# Side-chain replacements in a nanobody against an enterobacterial cytoplasmic protein

The starting design is a 118-residue nanobody (VHH) set against a cytoplasmic protein from Enterobacteriaceae, whose sequence here may represent a single domain.

Target sequence: MTLSFITRWRDELPATYTALSPTPLNNARLIWHNTELANTMSIPSSLFKNGAGVWGGETLLPSMSLLAQVYSGHQFGIWAGQLGDGRGILLGEQLLADGTTMDWHLKGAGLTPYSRMGDGRAVLRSTIRESLVSEAMHYLGIPTTRALSIVTSDSPVYRETVEPGAMLMRVAPSHALWSFRTFLLSPRAGKGSSVG

Starting nanobody: QVQLVESGGGLVQPGGSLRLSCVDSRSLSSVFLANWYRQAPGKERELVAALIFKDNTIYADSVKGRFTISRDNAKNTVYLQMRDLKPEDTAVYYCNLAYLTSPDDDPWGQGTQVTVSS

This is the structural model for those sequences.
Amino acid sequence: MTLSFITRWRDELPATYTALSPTPLNNARLIWHNTELANTMSIPSSLFKNGAGVWGGETLLPSMSLLAQVYSGHQFGIWAGQLGDGRGILLGEQLLADGTTMDWHLKGAGLTPYSRMGDGRAVLRSTIRESLVSEAMHYLGIPTTRALSIVTSDSPVYRETVEPGAMLMRVAPSHALWSFRTFLLSPRAGKGSSVG
Amino acid sequence: QVQLVESGGGLVQPGGSLRLSCVDSRSLSSVFLANWYRQAPGKERELVAALIFKDNTIYADSVKGRFTISRDNAKNTVYLQMRDLKPEDTAVYYCNLAYLTSPDDDPWGQGTQVTVSS
């Protein structure tokens, strides 16, 4: 029943993040979750019954430690699809029964110090498309981050037109982030592209 | 150029009903999000209803219980059934479809005018 989270990124990579809570969306509501994935991660079904909750960044689960991480696809140029784009907050590293860990990233959770030109938000349309694509890739056997939940809202997000703001919970095995560890701690990690 | 056509608007008395249709030359099979927006004179375009895949819906508070979005893939059509129409519903109504297989930048159609006059 109890989810278990560890704080390895926080404890071992102190120069790579800012502690930061999500900024809630207006009238946020859960519209979809990945039941099969949640079951394999031993997430209680009751967590999906009370509106947005953790899925909309409104509450925390015990042992979560909220980090806006410094990395983004824009800083490395070629890896953005697997590790995020600077619009997300790491909520926790879930310890699974087999001893491996799964990172929970909440995308669209508001501005971070690393949200360069953006508003820290995601629109519902792109959130659904991203989720469909990643789940399709998974079922085709292509390694990818997984989509766990989608929250929509009444918050206006301005793009070509006003669209509903949304949040996506993405999950990925923690080892993908740890393969960056040497790069992030090198003398060159702080030199990321100054091109915006 | 994408040819999305809205139809079914018209002049109706308060309390009346209309059904709007949205037809696209492309198959709806890859549409994952269908939207109806409306724009009244002097106001910004606002979301009225959305249909996520086949059965998850979002409605603006002002239309809940009165409007129903639906789709019929065999007829290649998305609908907005409007009941109990009010003068505040007067606007041009626009359909917007998001396709998994194409970029996000579909142009807006011409829309269909709905006028509710007492």

Residues are numbered sequentially along each chain, not by an antibody scheme. All structures and binding effects are computed rather than measured, and may be mistaken.

The binder sits across a helical patch of the target, where nonpolar Ile128 and Leu132 lie beside positively charged Arg125 and Arg129. CDR1 covers this patch, CDR2 extends from it to the target's strand residues Ile31 and Thr152, and CDR3 meets the arginines. From the framework, Leu47 and Trp108 touch target Pro164 and Thr161, respectively, while Asp61 lies near a like charge, target Asp154.

Each candidate carries one replacement and is compared with the running best, initially the starting design.

## Candidate 1: Asp104Leu

The binder's Asp104, in CDR3, lies against target Arg125 and forms a salt bridge with target Arg129. Predicted affinity after Asp104Leu stands below that of the running best. The candidate has no reliable placement on the target, but a likely cause is that leucine offers no negative charge to the arginines.

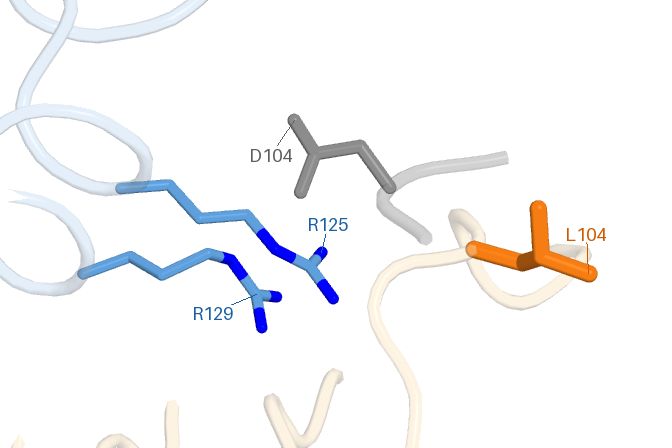
Asp104Leu beside target Arg125 and Arg129, with the old side chain gray, the new one orange and target residues blue. Each close-up shows one of several predicted models, with close polar atoms joined by dashes; some don't hold up in repeat predictions, and the text doesn't count them.

## Candidate 2: Asn56Ser

In CDR2, the binder's Asn56 only grazes target Ile31. Asn56Ser is predicted to be about binding-neutral, so asparagine stays. Serine makes the same faint contact, suggesting that one small polar residue serves here as well as another.

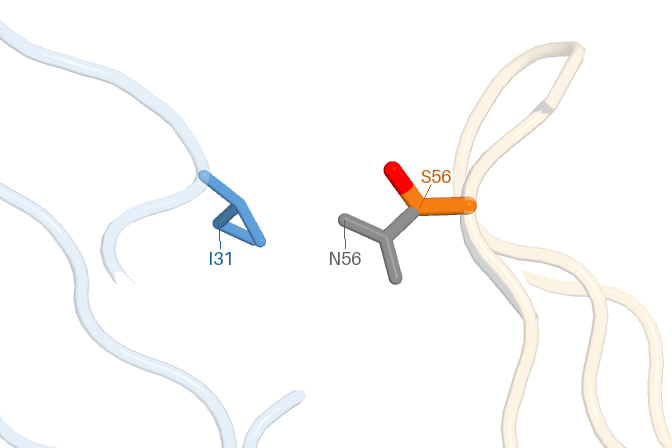
Asn56Ser near target Ile31, with the old binder laid onto the new pose.

## Candidate 3: Phe53Met

The binder's Phe53, also in CDR2, rests against target Leu132. The computed verdict on Phe53Met is that it destabilizes binding. Methionine hardly reaches Leu132. Although it is nonpolar, its flexible chain probably covers the leucine less well than a broad, rigid ring.

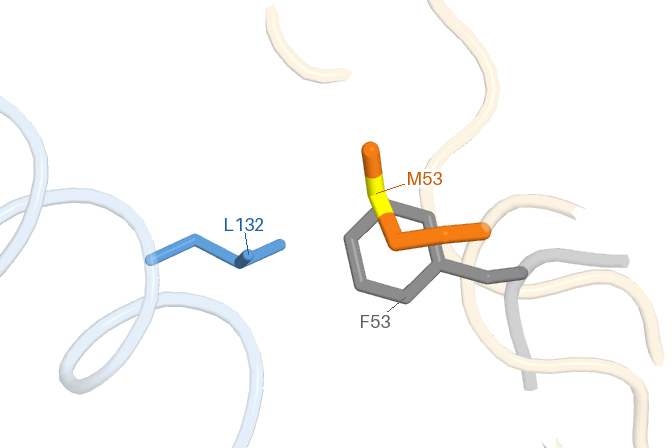
Phe53Met beside target Leu132.

## Candidate 4: Ala98Leu

The binder's Ala98, in CDR3, sets its methyl group against target Arg125. With Ala98Leu present, the binder's hold is expected to loosen greatly. No dependable pose emerges. Where alanine already touches the target, there may be no room for three more carbons.

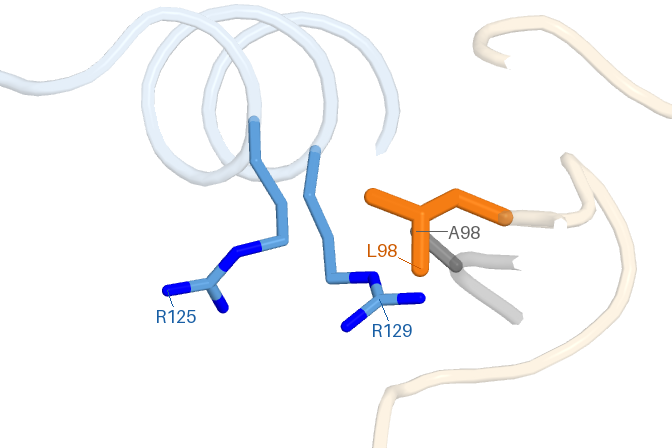
Ala98Leu beside target Arg125 and Arg129.

## Candidate 5: Phe53Tyr

This replacement adds a hydroxyl to the binder ring that contacts target Leu132. Predicted affinity after Phe53Tyr falls far below that of the running best, and the binder's position becomes uncertain. The hydroxyl may crowd its neighbors or be buried without a hydrogen-bond partner. Together with methionine, this suggests a need for both ring shape and nonpolar character.

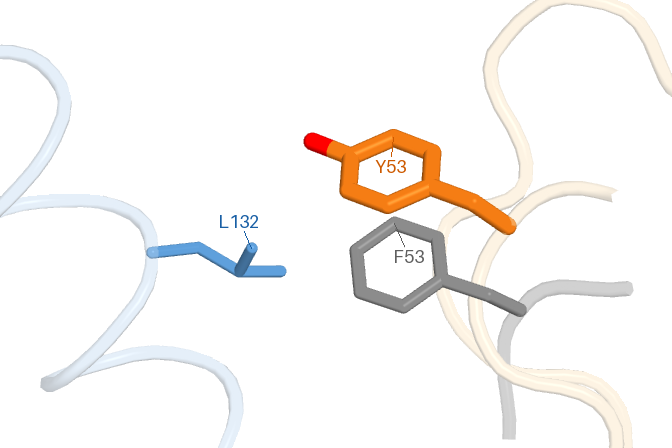
Phe53Tyr beside target Leu132.

## Candidate 6: Leu33Gly

In CDR1, the binder's Leu33 contacts target Arg125 and Ile128. Leu33Gly is a large predicted loss for binding, with no settled arrangement of the complex. Glycine removes the side chain and frees the backbone, which could both leave a cavity and unsettle the loop.

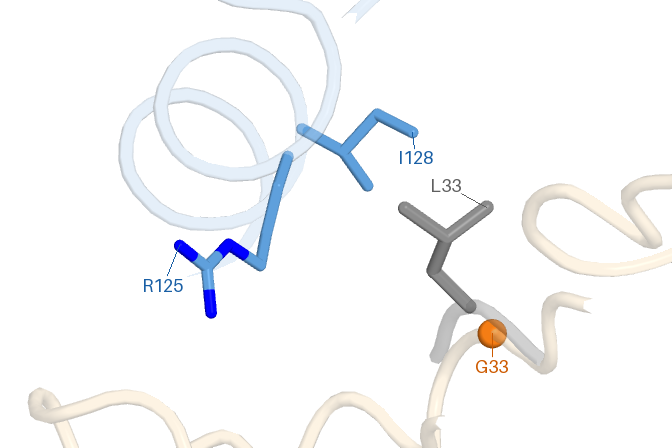
Leu33Gly near target Arg125 and Ile128, with the variant laid onto the earlier pose.

## Candidate 7: Phe32Pro

The binder's Phe32, in CDR1, spans target Ile128, Arg129 and Leu132. Phe32Pro is computed to destabilize binding. The candidate cannot be placed with confidence. Proline presumably covers too little of the helix, and its constrained backbone may also reshape CDR1.

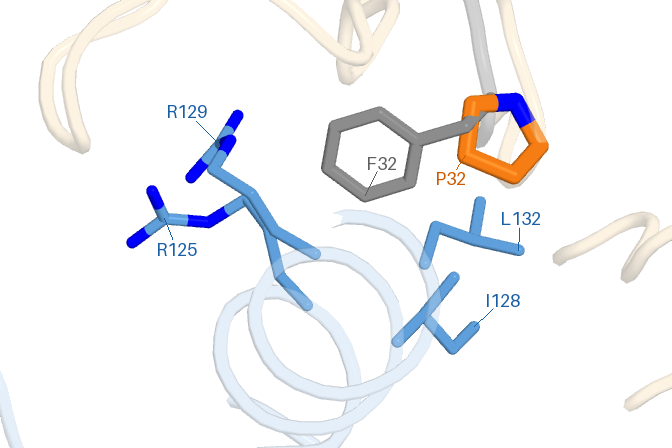
Phe32Pro beside target Arg125, Ile128, Arg129 and Leu132.

## Candidate 8: Asp104Asn

Here an amide of similar size replaces the binder carboxylate that touches target Arg125 and pairs with Arg129. With Asp104Asn in place, the hold on the target is predicted to loosen. Asparagine merely brushes Arg129, and the salt bridge is gone. Because the shape changes so little, the lost charge is the likeliest explanation.

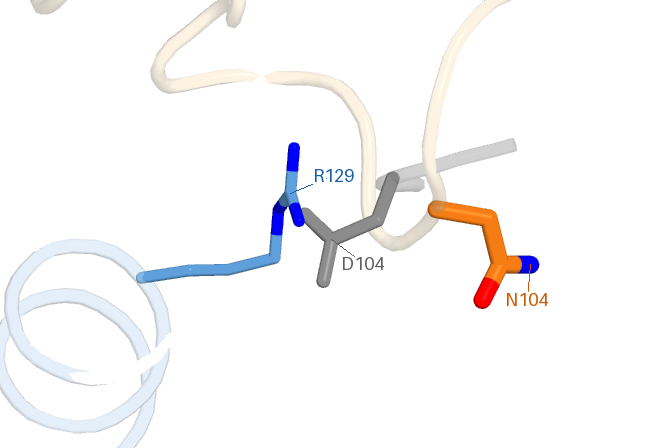
Asp104Asn near target Arg129, with the old binder laid onto the new pose.

## Candidate 9: Asp104Ser

The same binder aspartate, which meets target Arg125 and Arg129, now becomes a shorter polar residue. Modelled affinity after Asp104Ser stands below that of the running best. Serine makes no lasting target contact. The binder's neighboring Asp105 gains a salt bridge with Arg125, apparently without making up the difference. All three uncharged replacements thus point to the value of an acid here in the starting design.

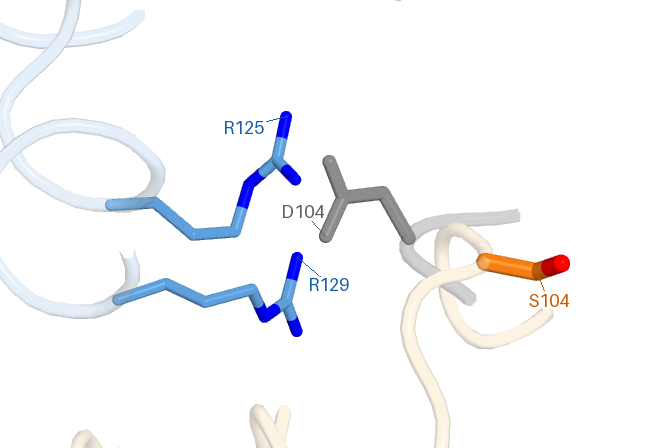
Asp104Ser near target Arg125 and Arg129.

## Candidate 10: Lys54Asn

The binder's Lys54, in CDR2, has no persistent contact with the target. Lys54Asn is a predicted gain for binding, and this candidate becomes the running best. Asparagine makes no persistent contact either, so the contacts do not explain the gain. Removing a positive charge from a binder that faces arginines might help, as might a change in the loop's preferred shape.

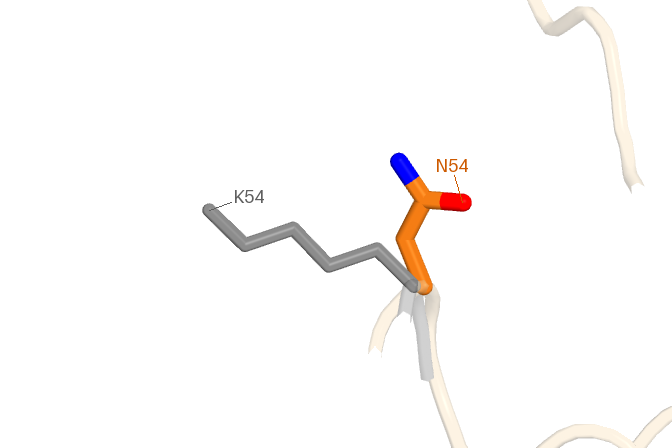
Lys54Asn, with the old binder laid onto the new pose and no target residue close enough to draw.

## Candidate 11: Leu33Phe

In the running best, which now carries Asn54, the binder's Leu33 leans on target Arg125. The computed verdict on Leu33Phe is strongly destabilizing for binding. No trustworthy pose results. Phenylalanine keeps the position nonpolar but may be too bulky. Taken with glycine, it suggests a space fitted closely to leucine.

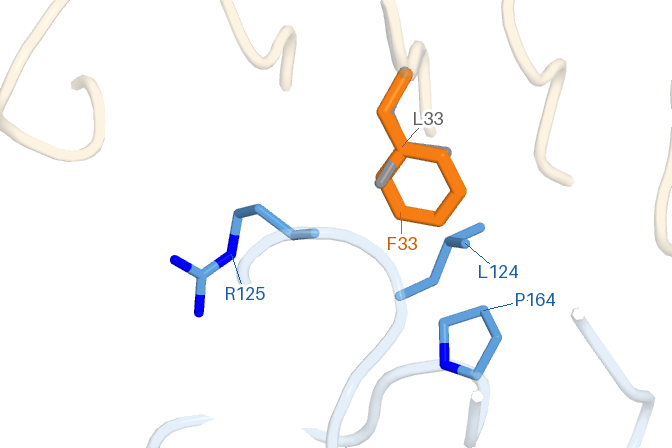
Leu33Phe near target Leu124, Arg125 and Pro164, with the variant laid onto the earlier pose.

## Candidate 12: Ala98Gly

This replacement removes the binder methyl group that touches target Arg125. With Ala98Gly present, the binder's hold is expected to loosen sharply. The complex has no well-defined pose. Glycine gives up the contact and may make the base of CDR3 too flexible. Since leucine also fares poorly, the position seems to need a side chain, but a very small one.

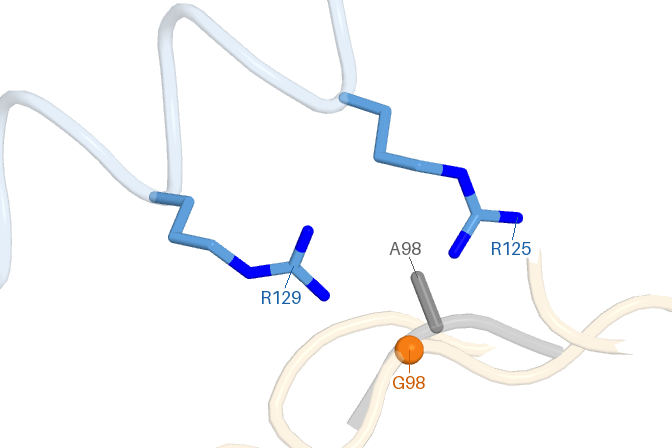
Ala98Gly beside target Arg125 and Arg129.

## Candidate 13: Phe32Leu

The binder's Phe32 lies across target Arg125, Ile128 and Arg129 in the running best. Predicted affinity after Phe32Leu is far lower, and the docking is uncertain. Leucine is nonpolar and lacks proline's backbone constraint, so the missing aromatic ring is the probable common cause. Such a ring can cover isoleucine while also lying along an arginine side chain.

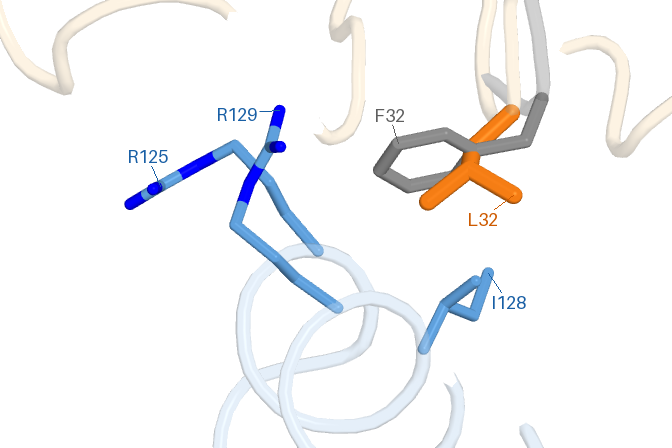
Phe32Leu near target Arg125, Ile128 and Arg129, with the variant laid onto the earlier pose.

## Candidate 14: Leu33Arg

A long, charged residue now replaces the binder leucine that contacts target Arg125. Leu33Arg is a large predicted loss for binding, again without a reliable placement. The new positive charge probably repels Arg125. A poor fit in a leucine-sized space may also contribute, and would account for all three replacements here.

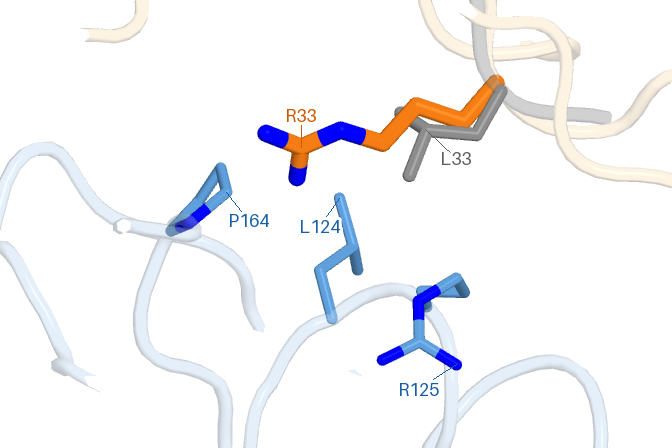
Leu33Arg near target Leu124, Arg125 and Pro164, with the variant laid onto the earlier pose.

## Candidate 15: Asn56Met

In the running best, the binder's Asn56 sits against target Ile31. Asn56Met is computed to be destabilizing for binding. Methionine still sits against Ile31, so the contacts leave the loss unexplained. Given that serine is tolerated, this part of CDR2 may suit a short polar residue better than a long nonpolar one.

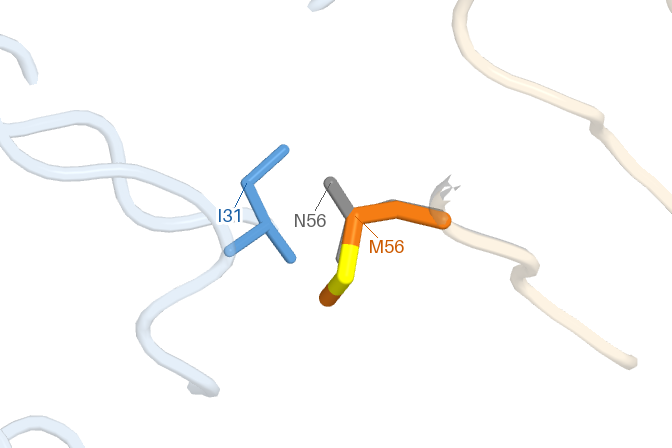
Asn56Met beside target Ile31, with the old binder laid onto the new pose.

## Candidate 16: Ser29Phe

The binder's Ser29, in CDR1, makes no sustained contact with the target. With Ser29Phe present, the binder's hold is expected to tighten greatly, and this candidate becomes the running best.

Phe29 makes no sustained target contact either, but the interface changes elsewhere. In CDR2, Phe53 gains contact with target Trp32, and Asn54 hydrogen-bonds to the backbone of target Ile31. In CDR3, Asp106 gains a salt bridge with target Arg125. Meanwhile, the binder's Asp104 loses the contact and salt bridge it had with Arg125 in the previous best, and its Ser102 loses a backbone hydrogen bond to target Arg129.

The effect therefore appears indirect. The new ring may settle within the nanobody and brace CDR1, shifting how the neighboring loops meet the target.

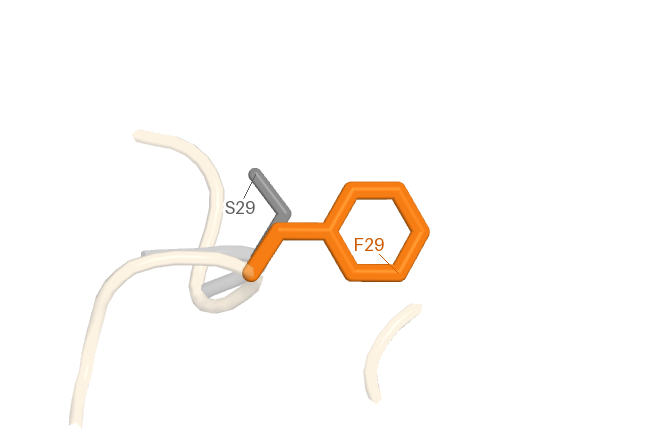
Ser29Phe, with the old binder laid onto the new pose and no target residue close enough to draw.

## Candidate 17: Asn56Ser

With Phe29 and Asn54 in place, the binder's Asn56 forms a hydrogen bond to the backbone of target Ile31. Predicted affinity after Asn56Ser stands roughly level with that of the running best, and asparagine is retained. Serine makes only glancing contact with Ile31. The hydrogen bond thus seems to add little, perhaps because water can take its place.

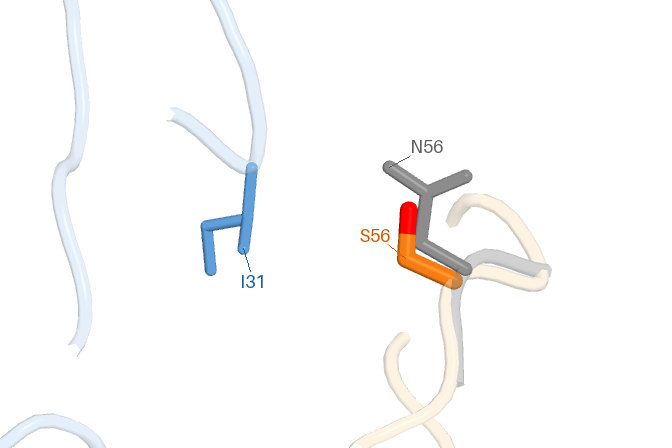
Asn56Ser beside target Ile31.

## The resulting design

The overall best is candidate 16, which carries Lys54Asn and Ser29Phe. It is predicted to bind far better than the starting design, although confidence in its modelled interface is only moderate.

Final nanobody: QVQLVESGGGLVQPGGSLRLSCVDSRSLFSVFLANWYRQAPGKERELVAALIFNDNTIYADSVKGRFTISRDNAKNTVYLQMRDLKPEDTAVYYCNLAYLTSPDDDPWGQGTQVTVSS

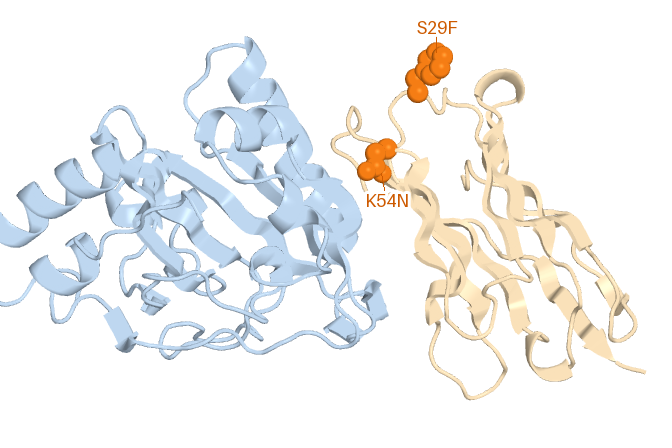
The whole final complex, with the target pale blue, the binder pale orange and the side chains that differ from the start as orange spheres.

## What this target wants from a binder

The predictions favor closely fitted nonpolar side chains over the target helix. Binder Phe32 covers target Ile128, Arg129 and Leu132, while binder Phe53 covers target Trp32, Ile128 and Leu132. Both positions prefer phenylalanine to the alternatives tried. Against target Arg125, the binder does best with leucine at 33 and alanine at 98. Binder Ile52 and Leu100 add further nonpolar contact, but their importance is untested.

The predictions also favor an acid in CDR3 facing target Arg125 and Arg129. Asp104 provides it at the start, and Asp106 pairs with both arginines in the final design. Near target Ile31, short polar residues suit the binder: asparagine at 54, and asparagine or serine at 56. Phenylalanine at binder position 29 is strongly favored, probably as support for the loops.

The changes to avoid in the binder, on these predictions, are losing the ring at 32 or 53, adding a hydroxyl at 53, shrinking or enlarging 33 or 98, placing a positive charge at 33, using methionine at 56, and neutralizing the acid that engages the target's arginines.